# Shaping an Antibody Against an S1 Domain

How does an antibody grip a surface where greasy side chains lie among charged ones? Covering nonpolar groups is favorable, but any charge buried along with them needs a partner to replace the water it loses. Our example is the S1 motif domain of polyribonucleotide nucleotidyltransferase from Acidovorax ebreus, and the binder is an antibody Fv.

Target sequence: GKVYEGPVTKILDFGALINLLPGKDGLLHISQIAHERVEKVGDYLQEGQVVKVKVLETDDKGRVKLSMK

Starting design: VH: EVQLQQSGAELVKPGASVKLSCKASGYTFTSSFMHWVKQRPGRGLEWIGRIGLYSGKTKYNEKFKSKATLTVDKPSSTAYMQLSSLTSEDSAVYYCARRPFGGDDGSFYWGQGTTLTVSS VL: QAVVTQESALTTSPGETVTLTCRSSTGAVTGDDGVNWVQEKPDHLFTGLIGGMLNRQPGVPARFSGSLIGNKAALTITGAQTEDEAIYFCALLFDYLFVFGGGTKLTVL

Co-folded model of the target and the binder:
Amino acid sequence: GKVYEGPVTKILDFGALINLLPGKDGLLHISQIAHERVEKVGDYLQEGQVVKVKVLETDDKGRVKLSMK
Amino acid sequence: EVQLQQSGAELVKPGASVKLSCKASGYTFTSSFMHWVKQRPGRGLEWIGRIGLYSGKTKYNEKFKSKATLTVDKPSSTAYMQLSSLTSEDSAVYYCARRPFGGDDGSFYWGQGTTLTVSS
Amino acid sequence: QAVVTQESALTTSPGETVTLTCRSSTGAVTGDDGVNWVQEKPDHLFTGLIGGMLNRQPGVPARFSGSLIGNKAALTITGAQTEDEAIYFCALLFDYLFVFGGGTKLTVL
């Protein structure tokens, strides 16, 4: 539920990594980037871009899942 | 509250090029595209293309790929569209429209339009 | 090439509910199709009304609502007012390409 602003640190085929805090990144899945179908992450985002994201959950592996929606 | 200020009307001769501008203000933190749209009387609205305000990455309607070039100056929050090899078919009102793709409503925020007249 | 189809004209009266529709030539309109509704008033004044997730743009009166009805997108004006007389465009997204419908001229008498 928490909202963060942070830079995109890495573009992946299935999403992007967003830095939330020093040493703490979360995963923004491609389905969570926009209110429409996104075909390529790189069409919407680039490394260094600061985005506002909401935490959806933390998975079983401790990864933080994010949404721009 | 998003304000888009487009450049003034242009009267140009066939064969020339023109560069139209669209300055965004009042909204700087939402990931957005700037879209460009052509309106001619009786011809409806035609989508020309988009440019990411942060990334500078472009997508074009294939119909306009050889006609329009979109750029952005990030420090000034100003998007540009250059139209080349102008003909009378390019006479129209051109709009910029900002559309956020993330946490906002994903709707268009329109500029006031720029009238381009191509006349010999 | 995808085609977006709208009623060419509709007439309503103040206080009435009117629904405008937006059909895609490629199939059913879904929430992933970037449904957008835009109002044009006579001096080339364009205002976004409805966008992603069928949400109203901030400042748009609550009488405007977007929905998906059958295979189409719909814009409903509940309790139309005389100032709602305008041309209403629907836009749908096909990959990265927005395609606008021909627009519906709404007359409020």

All structures and binding effects here are predicted by computation, and none is an experimental result. Numbering runs sequentially along each chain, without a standard antibody scheme. Binder residues are marked VH or VL, and the others belong to the target.

The site combines a largely nonpolar patch (Ile33, Tyr44, Leu45, Met68), a polar loop (His35, Glu36, Arg37, Glu39) and an uncharged edge (Gln46, Gln49). Each variant is compared with the parent, meaning the best design so far, and its swaps are carried forward only if it scores higher.

## Variant 1

VH Tyr54Asn with VL Asp32Ser scores far below the parent. In the parent, the CDR-H2 tyrosine rests on target Gln49 and the CDR-L1 aspartate lies against Arg37. Both replacements are smaller and may leave gaps, but the variant has no reliable predicted pose in which to check.

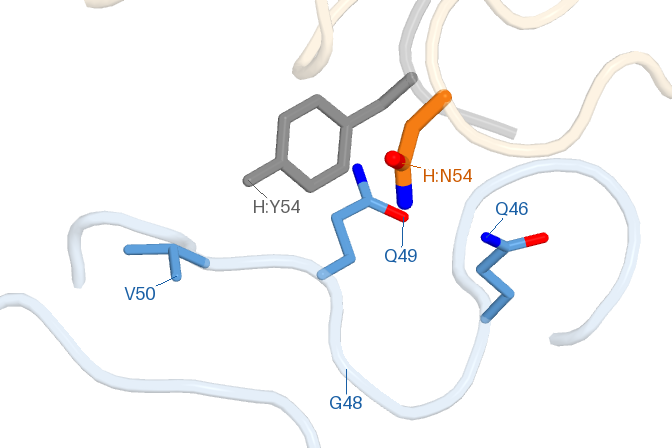
VH Tyr54Asn overlaid on the parent's pose near target Gln46 and Gln49, with the old side chain gray, the new one orange and target residues blue. The close-ups each come from a single predicted structure, whose polar contacts are dashed; a bond that most other predictions lack is treated as absent in the text.

## Variant 2

Combining VH Ser31Arg, Arg99Gln and Phe101Ser drops the design far below the parent. VH Ser31 only grazes the target, but in CDR-H3, VH Arg99 pairs with Glu36 and VH Phe101 covers Ile33, Tyr44, Leu45 and Met68. No dependable pose emerges. Serine cannot fill a ring's space, making VH 101 a plausible, unproven culprit.

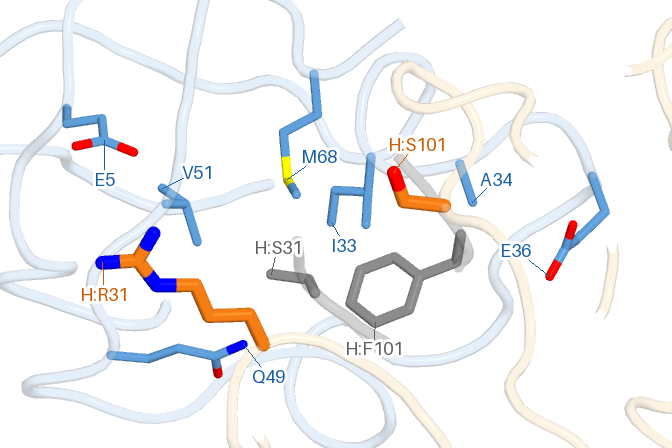
VH Phe101Ser and Ser31Arg overlaid on the parent's pose, with target Ile33, Gln49 and Met68.

## Variant 3

With VH Tyr54Gln and Lys59Asn, the score is far below the parent's. The swaps remove the ring against target Gln49 and the positive charge paired with Asp43. Neutral amides reproduce neither feature, and the binder's placement becomes uncertain.

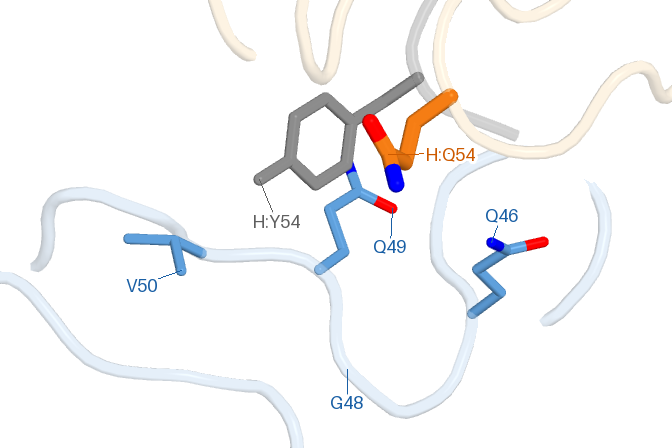
VH Tyr54Gln overlaid on the parent's pose, beside target Gln46 and Gln49.

## Variant 4

The pair VH Phe33Trp and VL Asp32Tyr scores far below the parent. VH Phe33, in CDR-H1, sits against target Tyr44, while VL Asp32 meets Arg37. Both positions gain bulk, so crowding is possible, though the predicted pose is too doubtful to show it.

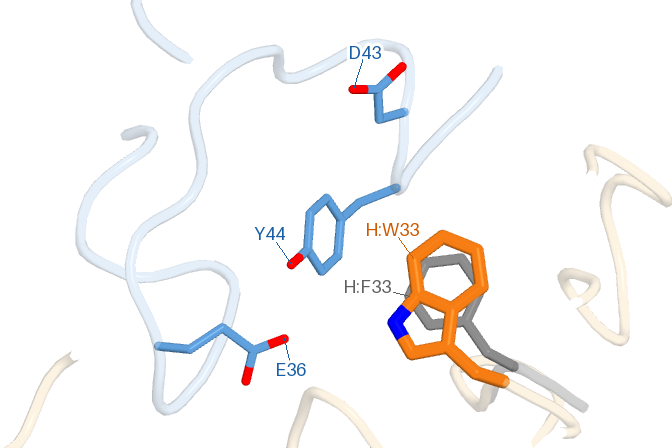
VH Phe33Trp near target Glu36, Asp43 and Tyr44.

## Variant 5

VH Arg99His, VL Asp32Asn and VL Leu93Ile together score about level with the parent, which stays. The histidine hydrogen-bonds to target Glu36 in place of the salt bridge. The asparagine bonds to Arg37 backbone to backbone, and the CDR-L3 isoleucine meets Glu36 as leucine does. Elsewhere, VL Asp95 settles against Glu39 and VH Phe101 loses Leu45. Evidently the salt bridge from VH 99 is replaceable in this setting.

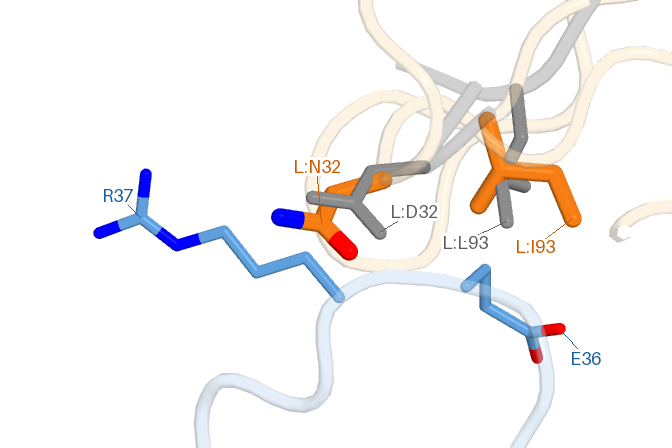
VL Asp32Asn and Leu93Ile beside target Glu36 and Arg37.

## Variant 6

Introducing VH Arg50Tyr, Ser55Arg and Gly103Asp leaves the score far below the parent's. Before the swaps, VH Arg50 brushes target Asp43 and Tyr44, VH Ser55 touches Gln46, and VH Gly103 shares a backbone hydrogen bond with Met68. Two small residues become larger and charged, which may be hard to accommodate, but no trustworthy pose is available.

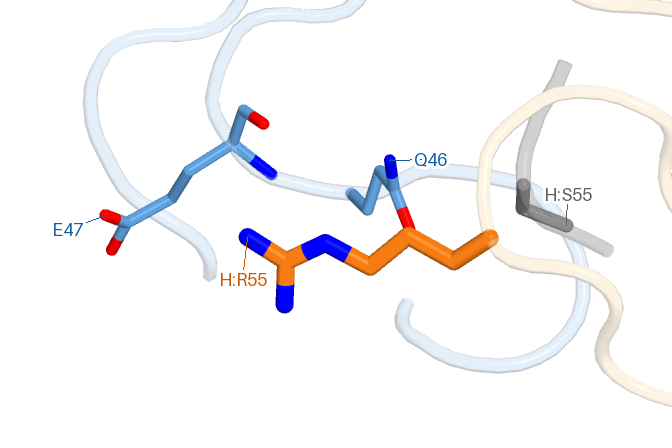
VH Ser55Arg overlaid on the parent's pose, near target Gln46 and Glu47.

## Variant 7

VH Phe101Arg, VL Gly34Ser and VL Leu93Ser score far below the parent. The phenylalanine's place is on the nonpolar patch, where arginine's charge would probably be costly to bury. The VL swaps alter a glancing contact and a firmer one with target Glu36. With the pose unresolved, we cannot apportion the loss.

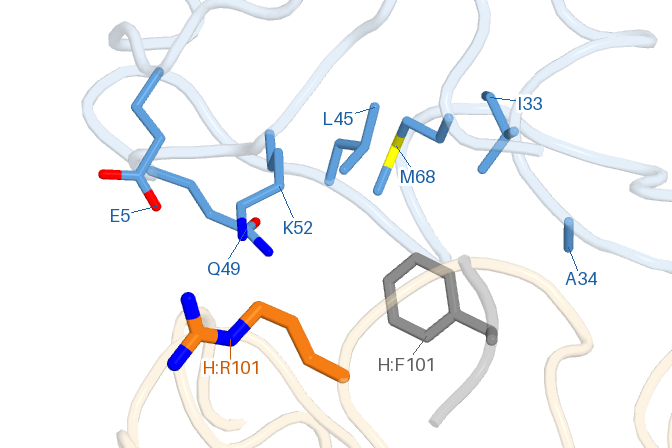
VH Phe101Arg overlaid on the parent's pose, among target Ile33, Leu45 and Met68.

## Variant 8

A variant carrying VH Tyr54Arg, VH Arg99Lys and VL Asp95Arg scores below the parent. VH Arg54 still lies on target Gln49, but VH Lys99 hardly reaches Glu36. VL Arg95 rests against Glu39, removing a close pairing of like charges.

Target His35 gains hydrogen bonds from VH Asp105 and VL Asn55 but loses VL Met53. VH Ser55 also leaves Gln46, and VH Phe101 leaves Leu45. The lost packing may outweigh the electrostatic relief.

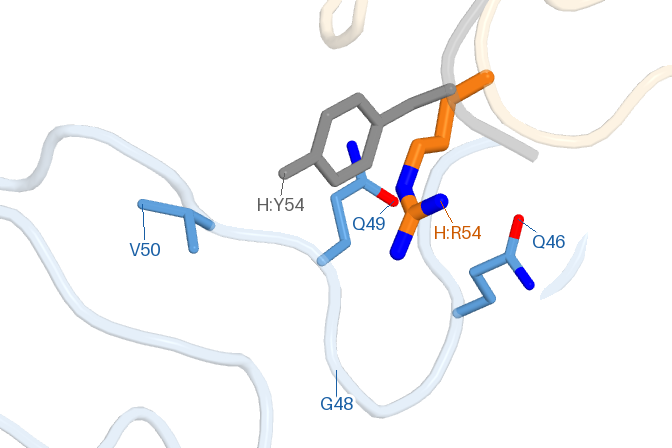
VH Tyr54Arg beside target Gln46 and Gln49.

## Variant 9

Making VL Met53Thr and Leu93Val puts the design far below the parent. The CDR-L2 methionine lies on target His35, and the leucine on Glu36. Shorter, beta-branched side chains may fail to reach this loop, although no firm pose confirms that.

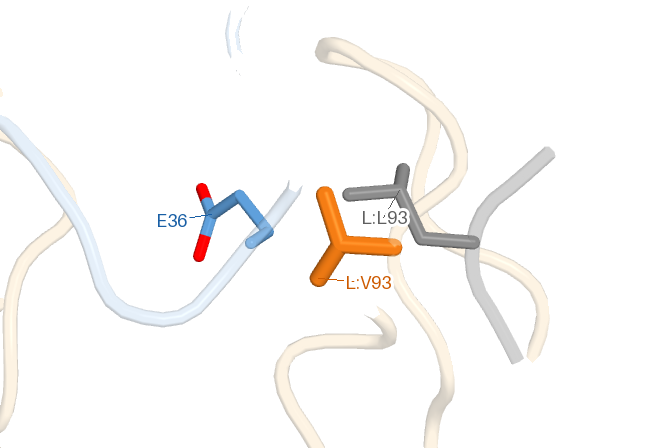
VL Leu93Val next to target Glu36.

## Variant 10

VH Gly102Asn plus VL Gly34Glu scores far below the parent, and no convincing pose is found. The VH glycine skims target Ile33 and Met68, and the VL glycine skims Glu36. Such light contacts explain little. Glycine may supply needed room or backbone freedom, and the new glutamate could repel Glu36.

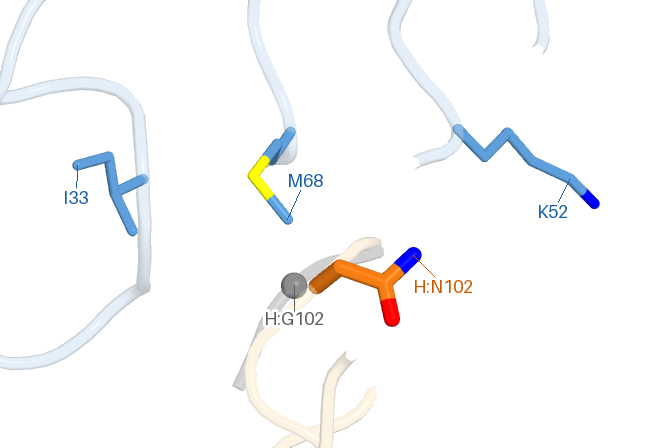
VH Gly102Asn near target Ile33, Lys52 and Met68.

## Variant 11

Together, VH Tyr54Phe and VL Leu93Trp score above the parent, and both are carried forward. Without its hydroxyl, the VH ring keeps target Gln49 and adds Gln46 and Gly48. The tryptophan covers Glu36, as leucine does, and VH Arg50 gains a hydrogen bond to Tyr44. Flat rings can pack well on the carbon stretches of polar side chains, which may explain the gain, though neither swap is tested alone.

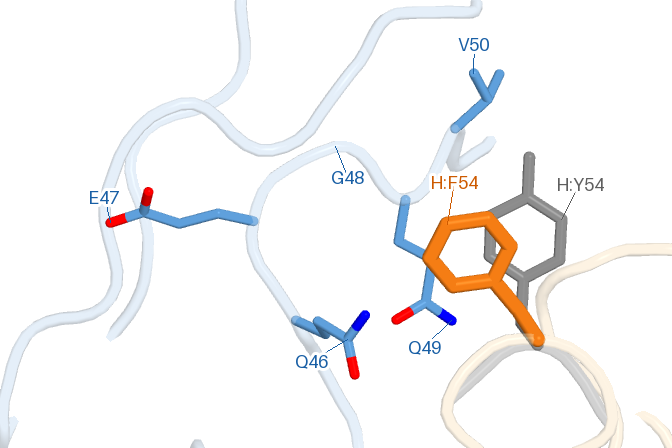
VH Tyr54Phe with target Gln46, Gly48 and Gln49.

## Variant 12

VH Phe33Met, VH Lys59Tyr and VL Gly34Lys fall far below the new parent. They remove the ring on target Tyr44, the charge paired with Asp43, and a glycine whose backbone now bonds to that of His35. Any of these could matter, and the variant cannot be placed reliably.

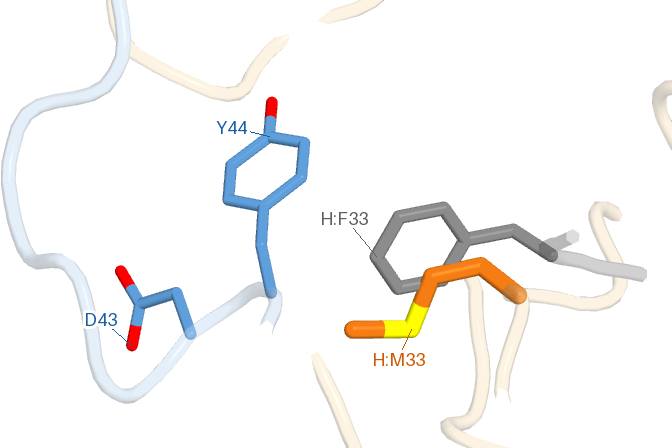
VH Phe33Met overlaid on the parent's pose, beside target Asp43 and Tyr44.

## Variant 13

The swaps VH Arg50Pro and VL Gly34Val give a score far below the parent's. In this parent, VH Arg50 forms a salt bridge with target Glu36 and both touches and hydrogen-bonds to Tyr44. Proline can supply neither polar link, while valine may hinder the VL backbone's approach to His35. Both ideas remain inferences, since the pose is uncertain.

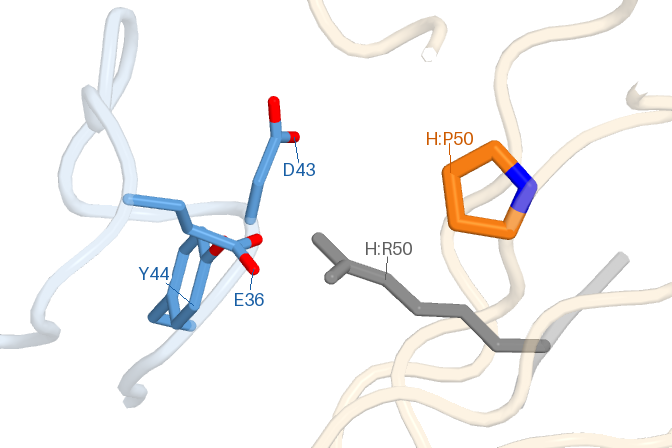
VH Arg50Pro near target Glu36, Asp43 and Tyr44.

## Variant 14

With VH Phe54Leu, VL Asp32Arg and VL Asp33Gly, the design scores far below the parent and lacks a credible pose. Leucine gives up the flat face against target Gln46, Gly48 and Gln49. Both aspartates engage Arg37, VL Asp33 through a salt bridge, so removing them and adding a positive charge could turn attraction into repulsion.

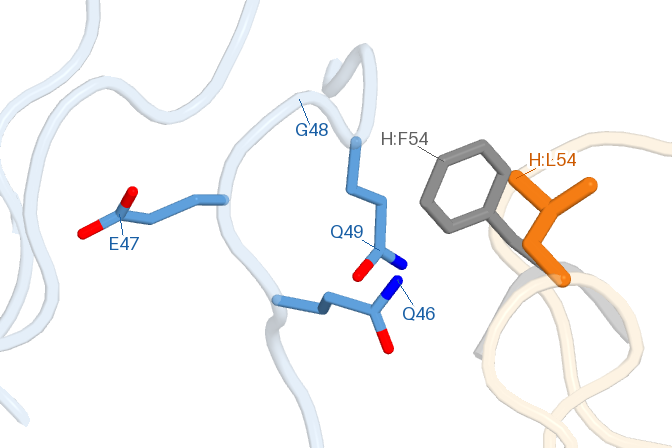
VH Phe54Leu overlaid on the parent's pose, with target Gln46, Gly48 and Gln49.

## Variant 15

VH Ser55Ala, Lys57Glu and Phe101Leu score far below the parent. The serine touches target Gln46, the lysine hydrogen-bonds to the Gly42 backbone, and the phenylalanine spans the nonpolar patch. Glutamate cannot donate that bond and brings negative charge toward Asp43, while leucine offers less surface than a ring. No settled pose lets us distinguish these explanations.

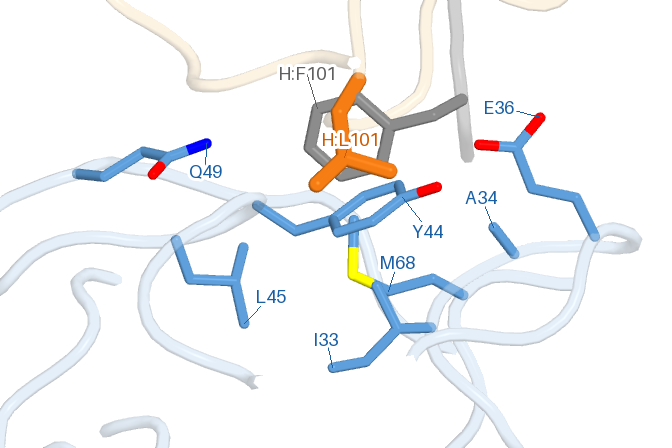
VH Phe101Leu amid target Ile33, Tyr44, Leu45 and Met68.

## Variant 16

The combination of VH Gly52Asn, Arg99Met and Gly103Met scores above the parent and replaces it. VH Asn52 hydrogen-bonds to the backbone of target Asp43 and Tyr44, where glycine makes no lasting contact. VH Met103 keeps the backbone bond to Met68, drops the one to His35, and reaches across Val3, Lys52, Val53 and Lys54. VH Met99 gives up the Glu36 salt bridge and has no stable target contact.

Nearby, VH Asp104 pairs with Lys52, VH Asp105 bonds to His35, and VL Trp93 extends onto Arg37. VH Lys59 loses its bridge to Asp43, and packing is lost between VH Phe54 and Gly48 and between VL Asp32 and Arg37. The new bonds and added coverage plausibly outweigh these losses, but the swaps share the credit.

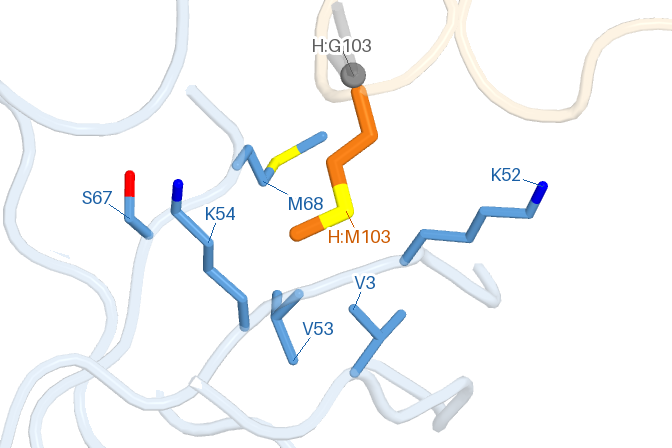
VH Gly103Met with target Val3, Lys52, Val53, Lys54 and Met68.

## Variant 17

Adding VL Asn55Ile and Phe98Arg brings the score far below the parent's. VL 55 holds no persistent target contact either way. VL Arg98 forms a salt bridge with target Glu36, which phenylalanine only grazes, while VH Phe54 regains Gly48 and VH Met103 reaches Lys69.

However, three polar links disappear: VH Asp104 to Lys52, VH Asp105 to His35, and VL Asp33 to Arg37. A new salt bridge seemingly cannot repay disruption elsewhere.

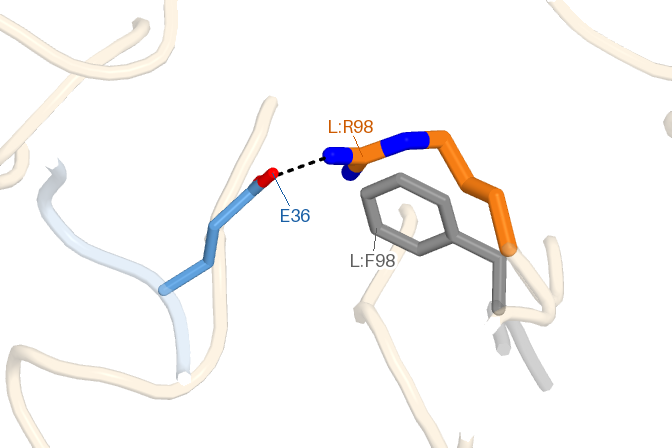
VL Phe98Arg beside target Glu36.

## The resulting design

Variant 16 is the best overall and scores far above the start, with a confidently predicted interface. It carries VH Gly52Asn, Tyr54Phe, Arg99Met and Gly103Met, plus VL Leu93Trp.

Final design: VH: EVQLQQSGAELVKPGASVKLSCKASGYTFTSSFMHWVKQRPGRGLEWIGRINLFSGKTKYNEKFKSKATLTVDKPSSTAYMQLSSLTSEDSAVYYCARMPFGMDDGSFYWGQGTTLTVSS VL: QAVVTQESALTTSPGETVTLTCRSSTGAVTGDDGVNWVQEKPDHLFTGLIGGMLNRQPGVPARFSGSLIGNKAALTITGAQTEDEAIYFCALWFDYLFVFGGGTKLTVL

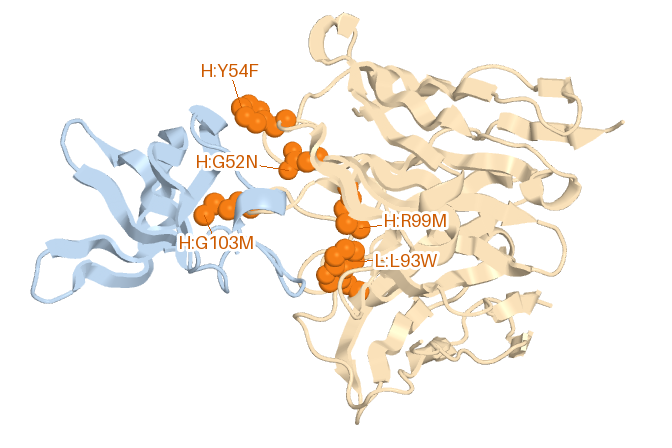
The whole final complex, with the target pale blue, the binder pale orange and side chains that differ from the start as orange spheres.

## What this target wants

The predictions favor broad packing surrounded by well-placed polar partners, though every variant bundles swaps, so individual preferences are inferred. Rings carry much of the interface: VH Phe101 on the nonpolar patch, VH Phe33 on target Tyr44, VH Phe54 on Gln46 and Gln49, and VL Trp93 on Glu36 and Arg37. Long, flexible methionines suit VH 103, across the strand around Val53, and VL 53, against His35.

Around these, the favored design places hydrogen-bond donors at VH 52 and 57 for the target backbone. Positive charges at VH 50 and 59 meet Glu36 and Glu39, while aspartates at VH 104, VL 32 and VL 33 meet Lys52, Lys69 and Arg37. VH 99 need not be charged.

The predictions discourage replacing the rings at VH 33, 54 and 101 with nonaromatic residues, giving VL Gly34 a side chain, and gaining one charge pair at the expense of the surrounding contacts.